The starting design is a 120-residue nanobody modelled against the PH domain of mouse RalGPS2 (Ras-specific guanine nucleotide-releasing factor), where it lies across several strands and their adjoining loops.

Target: AVTIQGVLRRKTLLKEGKKPTVASWTKYWAALCGTQLFYYAAKSLKATERKHFKSTSNKNVSVVGWMVMMADDPEHPDLFLLTDSEKGNSYKFQAGSRMNAMLWFKHLSAACQ

Starting design: EVQLVESGGGLVQPGGSLTLSCAASGFVFSILVDAWYRQAPGKKRELVAGIASNKFIRYDDSVKGRFTISRDNAKNSVYLQMNSLRAEDTAVYYCARYVVNRGDRARIVWGQGTLVTVSS

Here is the predicted structure of the unmutated complex.
């Protein structure tokens, strides 16, 4: 069952402890189901596919053990951060509104445990 | 620029305690995570404990209830209190700081490591 889903923009800050090859914002339809975070390229999704995201996902990752934080940036109140300290990956996410960012933060905080 | 120096390692008997300290220096724009990792001989480096800038804390299951991570912002230092030590805790312990500079330039800064040996 999907806990939360919607459009997120993601920027990779660290990849395996190092500067990422690609450091630009990428738009996804993202879905959190249990402890799994699924991504779709947003421009490729139809409404029907969003309801069945698991069968059409381009990639997914377990967020167990990751750390989630609201970004403390008053000019951009819709940012949150995810850090996977096991692999040394860190991502910045833009949720479109502070309310959406807080909802993602709440659900990801539970899923990362 | 940013430097981390660990201290507090040593030889301790099973059941004993040690406090590891990680003193940070140098300017950073923003800190994401402070963490302790360990590496035993013949094994890959593994996360022991992490503390996010919002004070969210994560422990590896093997150390929960025995180890406590903390941060003192005034001293720019991170600590690992290790109690009820076991032989399998023997490893080189590294502190690490995930930092972000202007322009979303992030990196992990590593200390040089401090050896903890748990042996009778």
């Amino acid at each position: 069952a999907v806990t939360i889903q919607g459009v997120l923009r993601r920027k990779t800050l660290l990849k395996e402890g190092k500067k990422p090859t690609v450091a630009s914002w990428t738009k996804y339809w993202a879905a959190l189901c249990g402890t799994q975070l699924f991504y779709y390229a947003a421009k490729s999704l139809k409404a029907t596919e969003r309801k069945h995201f698991k069968s059409t996902s381009n990639k997914n990752v377990s967020v167990v053990g990751w750390m989630v934080m609201m970004a403390d940036d008053p000019e951009h109140p819709d940012l949150f951060l995810l850090t996977d300290s096991e692999k040394g990956n860190s991502y910045k996410f833009q949720a479109g509104s502070r309310m959406n960012a807080m909802l993602w933060f709440k659900h990801l905080s539970a899923a990362c445990q | 620029e940013v430097q981390l120096v660990e201290s507090g390692g040593g030889l301790v008997q099973p059941g004993g305690s040690l406090t590891l300290s990680c003193a940070a220096s140098g300017f950073v724009f923003s800190i994401l995570v402070d963490a302790w990792y360990r590496q035993a001989p013949g094994k890959k480096r593994e996360l022991v404990a992490g503390i996010a800038s919002n004070k969210f804390i994560r422990y590896d299951d093997s150390v929960k209830g025995r180890f406590t991570i903390s941060r003192d912002n005034a001293k720019n230092s991170v600590y690992l209190q290790m109690n009820s030590l076991r032989a399998e805790d023997t490893a080189v312990y590294y502190c690490a700081r995930y930092v972000v500079n202007r322009g979303d330039r992030a990196r992990i800064v590593w200390g040089q490591g401090t050896l903890v040996t748990v042996s009778s």

Residues are numbered sequentially along each chain, not by an antibody scheme. The binder's CDR1 and CDR2 cover target M67 and M69, while its framework meets the target loop carrying S85. CDR3 reaches over target L13 and L14 to K11 and K92. The structures are computed, and every verdict on binding is a prediction drawn from a modelled interface rather than a measurement.

## Variant 1: A52L+D104N

In the binder, A52 of CDR2 rests on target M67 and M69, while D104 of CDR3 touches target L13 and forms salt bridges with K11 and K92. With A52L+D104N, the variant underperforms the start in silico by a wide margin, and no reliable pose emerges. Leucine may crowd the methionines, and asparagine lacks the charge that pairs with the lysines, but the two effects cannot be separated.

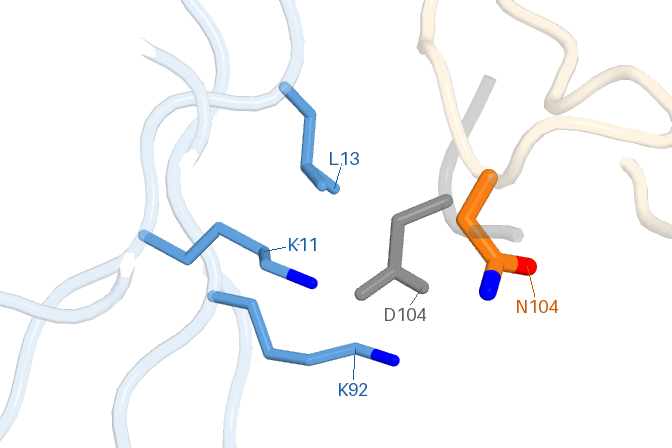
D104N laid onto the earlier pose, with the old side chain gray, the new one orange and target K11, L13 and K92 blue. Dashes in these pictures mark polar contacts in a single prediction; only those that persist from model to model count as bonds in the text.

## Variant 2: R58Y

R58Y puts an aromatic ring in place of the CDR2 arginine that lies against target G65. The variant greatly underperforms the start in silico and cannot be placed with confidence. A stiff ring may follow the surface around this glycine less readily than a flexible chain, and the lost charge could also matter.

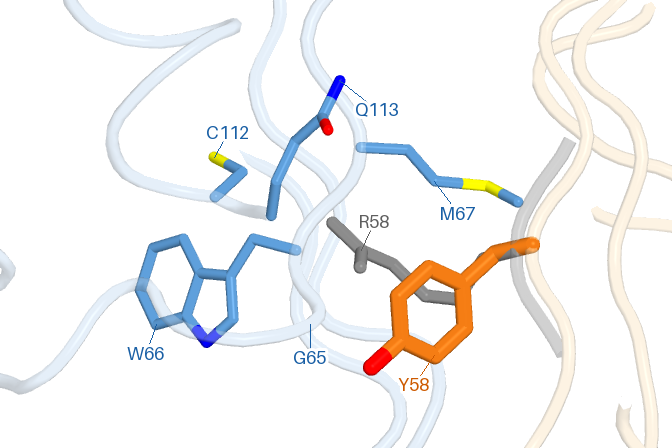
R58Y laid onto the earlier pose, near target G65, W66 and M67.

## Variant 3: R58N

R58N exchanges the same arginine beside target G65 for a short, neutral amide. In silico it underperforms the start, though less severely than tyrosine. Its pose is also uncertain. Since a smaller residue loses ground too, arginine's reach or charge is a likelier explanation than crowding alone.

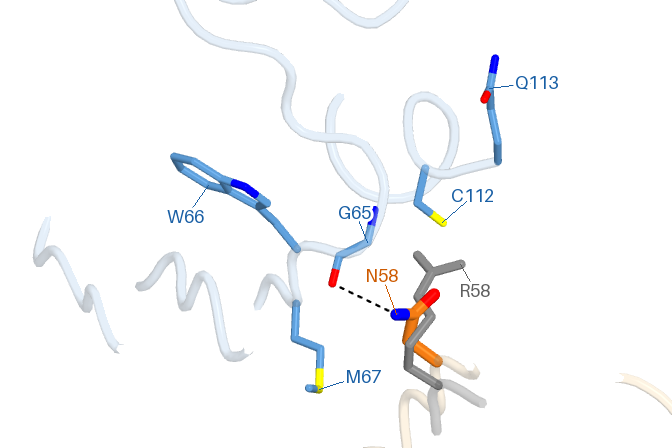
R58N with target G65, W66 and M67.

## Variant 4: A106I

Binder A106 in CDR3 sits on target L13 and L14, and A106I enlarges it while keeping it hydrophobic. The result underperforms the start heavily in silico. No dependable pose is found, which suggests that a branched side chain holds CDR3 away from a strand that alanine lets it approach closely.

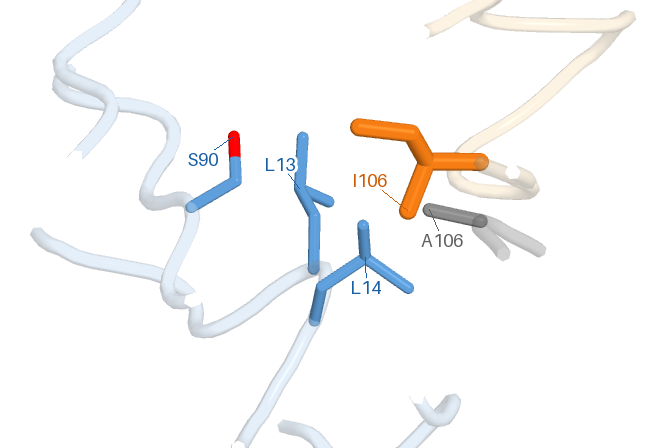
A106I beside target L13, L14 and S90.

## Variant 5: Y98N

Y98N shortens a CDR3 tyrosine that contacts target L14, T83, S85 and G88 and hydrogen-bonds to the S85 backbone. This variant underperforms the start in silico by a large margin, with no settled placement on the target. Asparagine can form hydrogen bonds, but it is probably too short to reach that backbone or fill the ring's space.

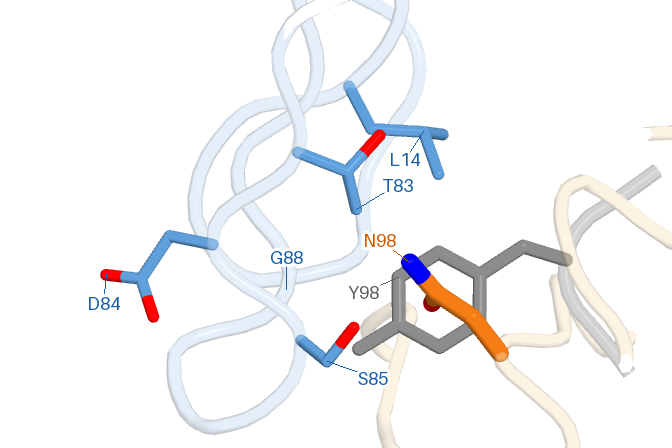
Y98N among target L14, T83, S85 and G88.

## Variant 6: S53I+D104F

S53I+D104F makes two binder positions hydrophobic: S53 in CDR2, which only grazes target M69, and D104, the partner of target K11 and K92. Against the start, the pair strongly underperforms in silico. The model offers no trustworthy pose. Loss of the salt bridges is a plausible cause shared with variant 1, although neither variant changes D104 alone.

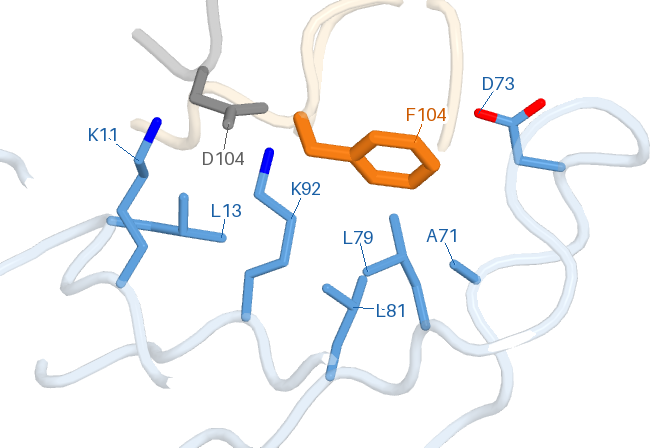
D104F with target K11, L13, L81 and K92.

## Variant 7: G103N

G103N adds a side chain to a CDR3 glycine that has no lasting contact with the target. The variant outperforms the start in silico and becomes the best design so far, so G103N is carried forward. The asparagine has no steady target partner either, leaving the gain unexplained by contacts. It might restrict the loop's flexibility next to binder D104.

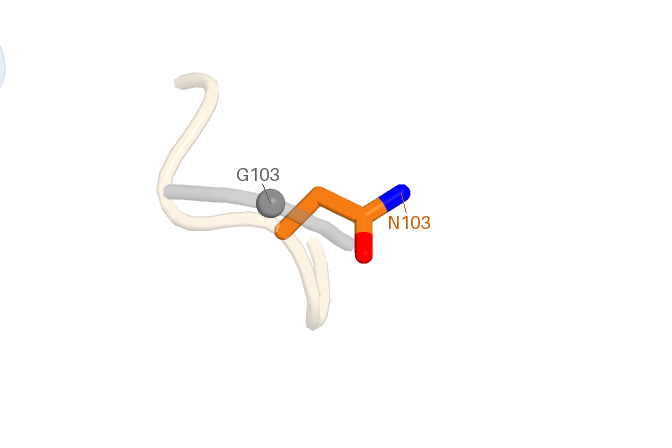
G103N, with no target residue close enough to be drawn.

## Variant 8: Y98M

Y98M substitutes a flexible, nonpolar chain for the tyrosine that spans target L14, T83, S85 and G88. It underperforms the best design so far in silico. Methionine still meets target L14 and T83, and binder I108 picks up a contact with L14 also seen in the start, but the packing on S85 and G88 and the backbone hydrogen bond are gone. Methionine seems to do part of tyrosine's job, which would fit the larger loss with asparagine.

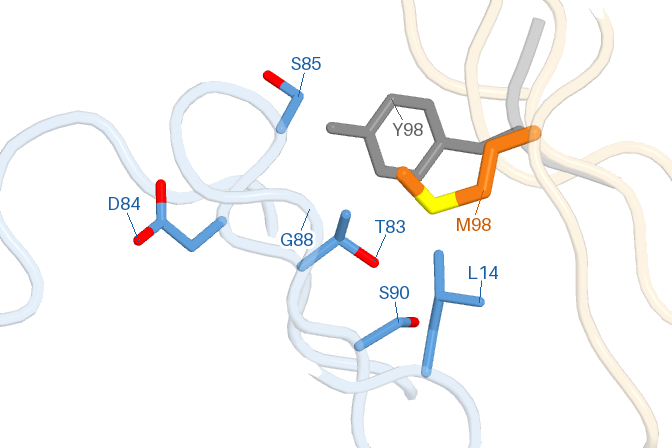
Y98M among target L14, T83, S85 and G88.

## Variant 9: L32F

Binder L32 in CDR1 leans on target M69, and L32F replaces it with a larger, flat ring. In silico, the variant severely underperforms the best design so far, and its position on the target is unresolved. Aromatic rings often pair well with methionine, so the likely difficulty here is size or shape.

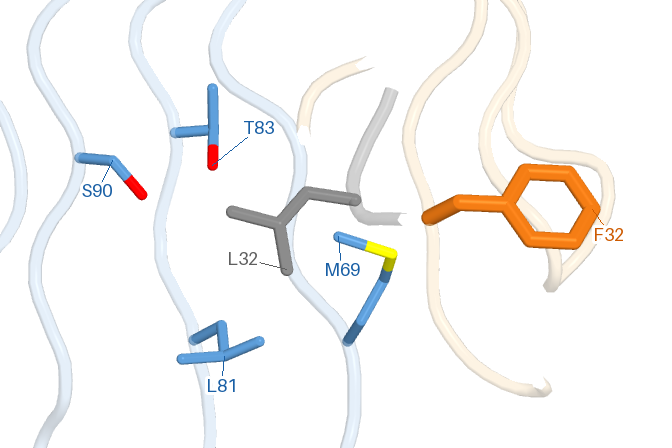
L32F near target M69, L81, T83 and S90.

## Variant 10: R58H

In the model of the best design so far, binder R58 touches target G65 and M67 and forms a salt bridge with E86. Introducing R58H makes the variant underperform that design in silico by a wide margin. No convincing pose remains. Histidine is shorter and mostly neutral, so it probably supplies neither the reach nor the charge of arginine.

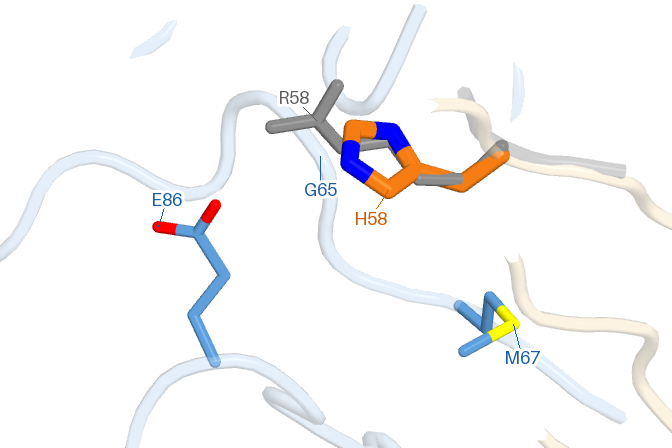
R58H with target G65, M67 and E86.

## Variant 11: A52K

A52K places a long, charged side chain where the binder's alanine meets target M67 and M69. The variant greatly underperforms the best design so far in silico and has no well-defined pose. Lysine would bring both bulk and charge into a snug, nonpolar contact. Limited room would also fit the result of the earlier variant containing A52L.

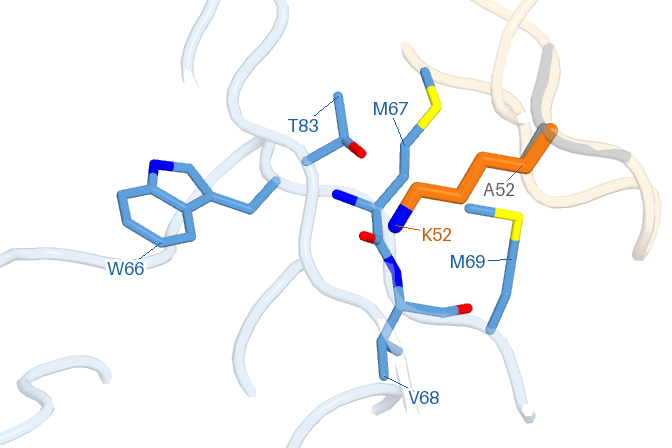
A52K laid onto the earlier pose, beside target M67, V68 and M69.

## Variant 12: L32F+R58V

L32F+R58V alters both the leucine on target M69 and the arginine that meets target G65, M67 and E86. The combination underperforms the best design so far heavily in silico, again without a reliable pose. Valine cannot form a salt bridge, but L32F causes a large drop by itself, so this result says little about R58V.

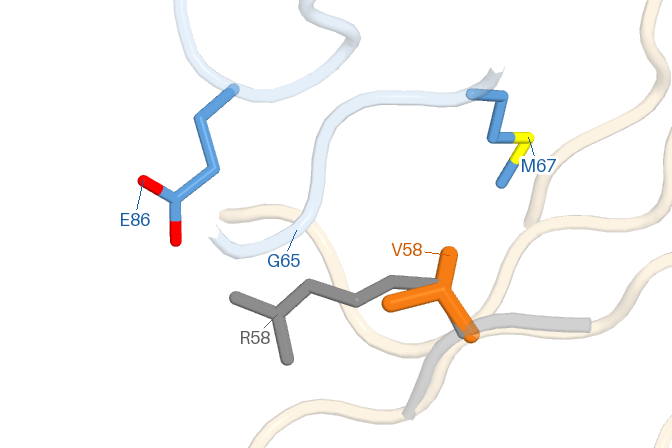
R58V laid onto the earlier pose, near target G65, M67 and E86.

## Variant 13: F56T

F56T trades a CDR2 ring for a small, polar side chain. The phenylalanine touches target M67 in the start, but lies against target S109 in the best design so far. The variant outperforms that design in silico, and F56T is kept alongside G103N. Threonine contacts target M67 in this model, perhaps because a compact residue lets CDR2 settle more easily along the strand.

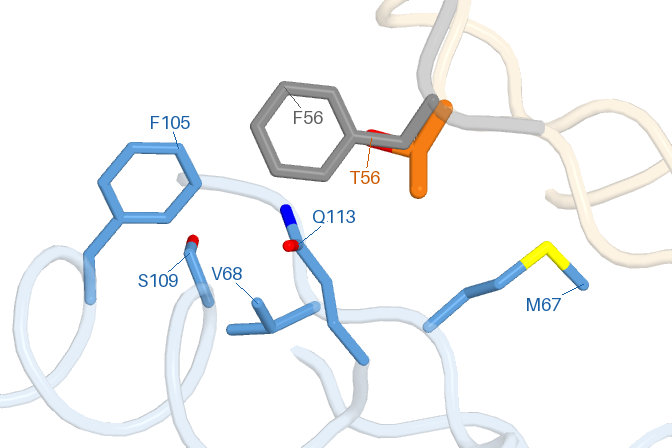
F56T with target M67, V68, F105 and S109.

## Variant 14: V28T+R105Y

V28T+R105Y changes a CDR1 valine with no persistent target contact and a CDR3 arginine that just brushes target K19. In silico this variant outperforms the best design so far, and both mutations are carried forward. Neither new residue holds a steady contact with the target. Removing a positive charge near K19 may ease repulsion, but the gain cannot be assigned to either mutation alone.

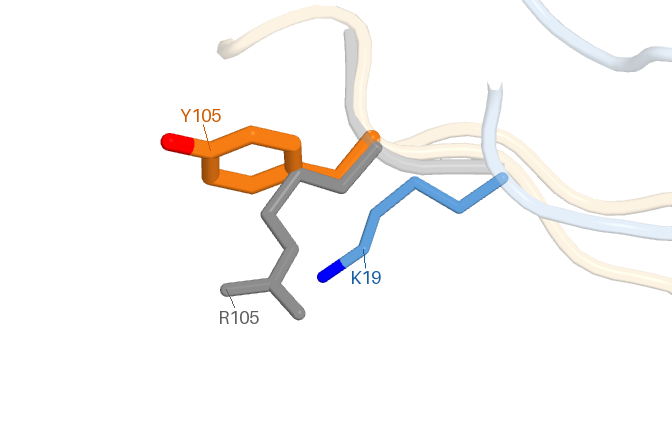
R105Y and target K19.

## Variant 15: I108N

Binder I108 in CDR3 lies against target L14 and G17, and I108N substitutes a polar residue of similar size. The variant underperforms the best design so far in silico by a large margin. It cannot be positioned reliably, probably because an amide makes a poor cover for the leucine's nonpolar surface.

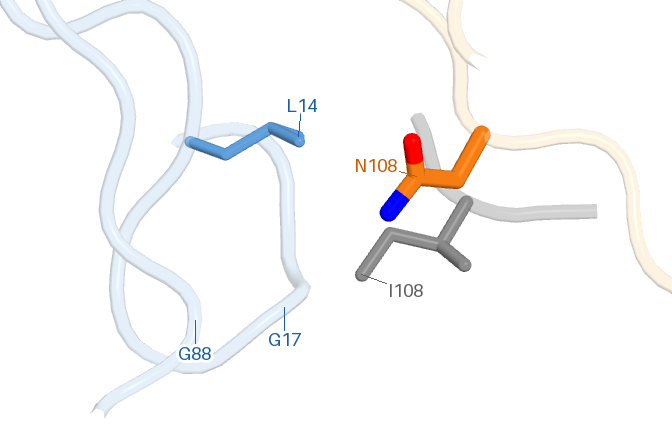
I108N beside target L14, G17 and G88.

## Variant 16: N54V

N54V removes a CDR2 amide at a position that hydrogen-bonds to the backbone of target V68 and touches M69. Compared with the best design so far, it underperforms in silico. Valine makes no stable target contact, although binder L32 gains one with target L81 and binder T56 with target M67. That extra packing apparently does not make up for the lost hydrogen bond and M69 contact.

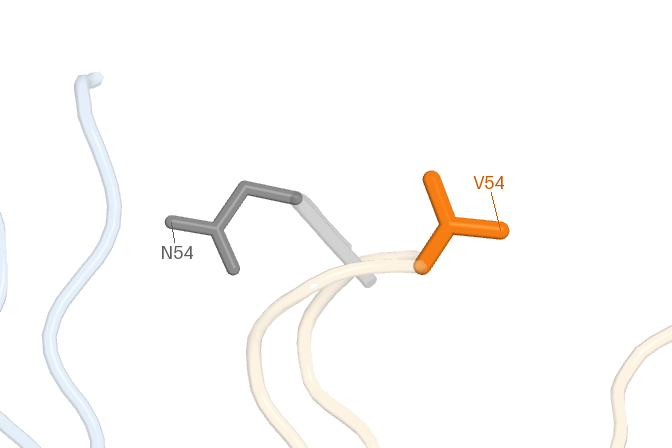
N54V with the old binder laid onto the new pose and no target residue close enough to be drawn.

## Variant 17: R58T+A106W

R58T+A106W shortens the arginine on target G65 and puts a bulky indole in place of the alanine on target L13 and L14. The variant underperforms the best design so far in silico. The binder adopts a different pose: its T58 meets target M67 and M69, while its W106 contacts target M70, M102, F105 and K106 and hydrogen-bonds to the M102 backbone. Tryptophan may not fit the original site, in keeping with A106I, though either mutation could contribute to the shift.

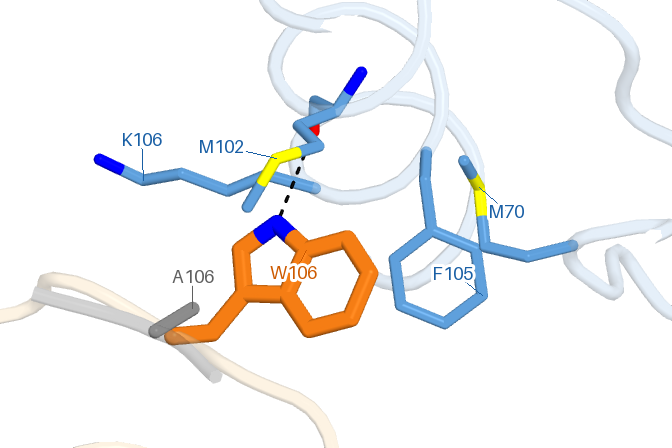
A106W with the old binder laid onto the new pose, near target M70, M102, F105 and K106.

## The best design and what the target favors

The best design overall is variant 14, which carries V28T+F56T+G103N+R105Y. It far outperforms the start in silico, and its interface is predicted with confidence.

Final design: EVQLVESGGGLVQPGGSLTLSCAASGFTFSILVDAWYRQAPGKKRELVAGIASNKTIRYDDSVKGRFTISRDNAKNSVYLQMNSLRAEDTAVYYCARYVVNRNDYARIVWGQGTLVTVSS

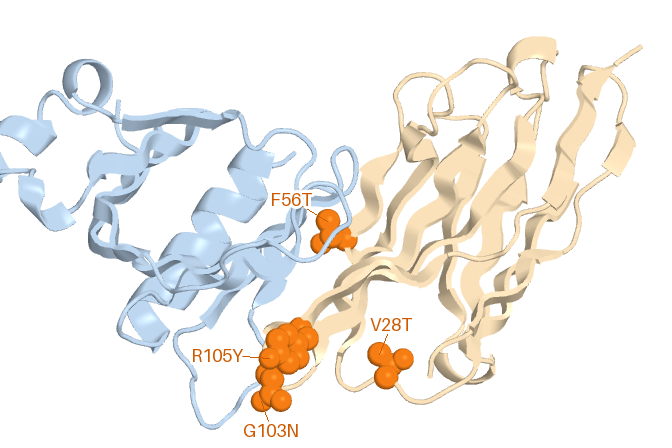
The whole final complex, with the target pale blue, the binder pale orange and the side chains that differ from the start as orange spheres.

The predicted gains arise outside the core of the interface. None of the mutated residues holds a steady target contact in the final model, even T56, so the reasons for them remain tentative.

Within the core, the predictions favor closely fitted nonpolar side chains: binder L32, V33 and A52 over the target's M67 and M69 patch, and binder A106 and I108 over its L13 and L14 patch. They also favor hydrogen bonds to the target backbone, from binder N54 to V68 and from binder Y98 to S85, with the tyrosine ring adding broad packing. Framework Y37 and L47 meet target S85 too, but are untested.

Among charged residues, the models support an acidic side chain at binder position 104, facing target K11 and K92, though the evidence comes only from paired mutations. At binder position 58 they prefer arginine to every replacement tried, even though its salt bridge with target E86 appears only in some models.

For the binder, the predictions argue against added bulk at 32, 52 and 106, charge at 52, a polar residue at 108, and the loss of hydrogen bonding at 54 or of the tyrosine at 98.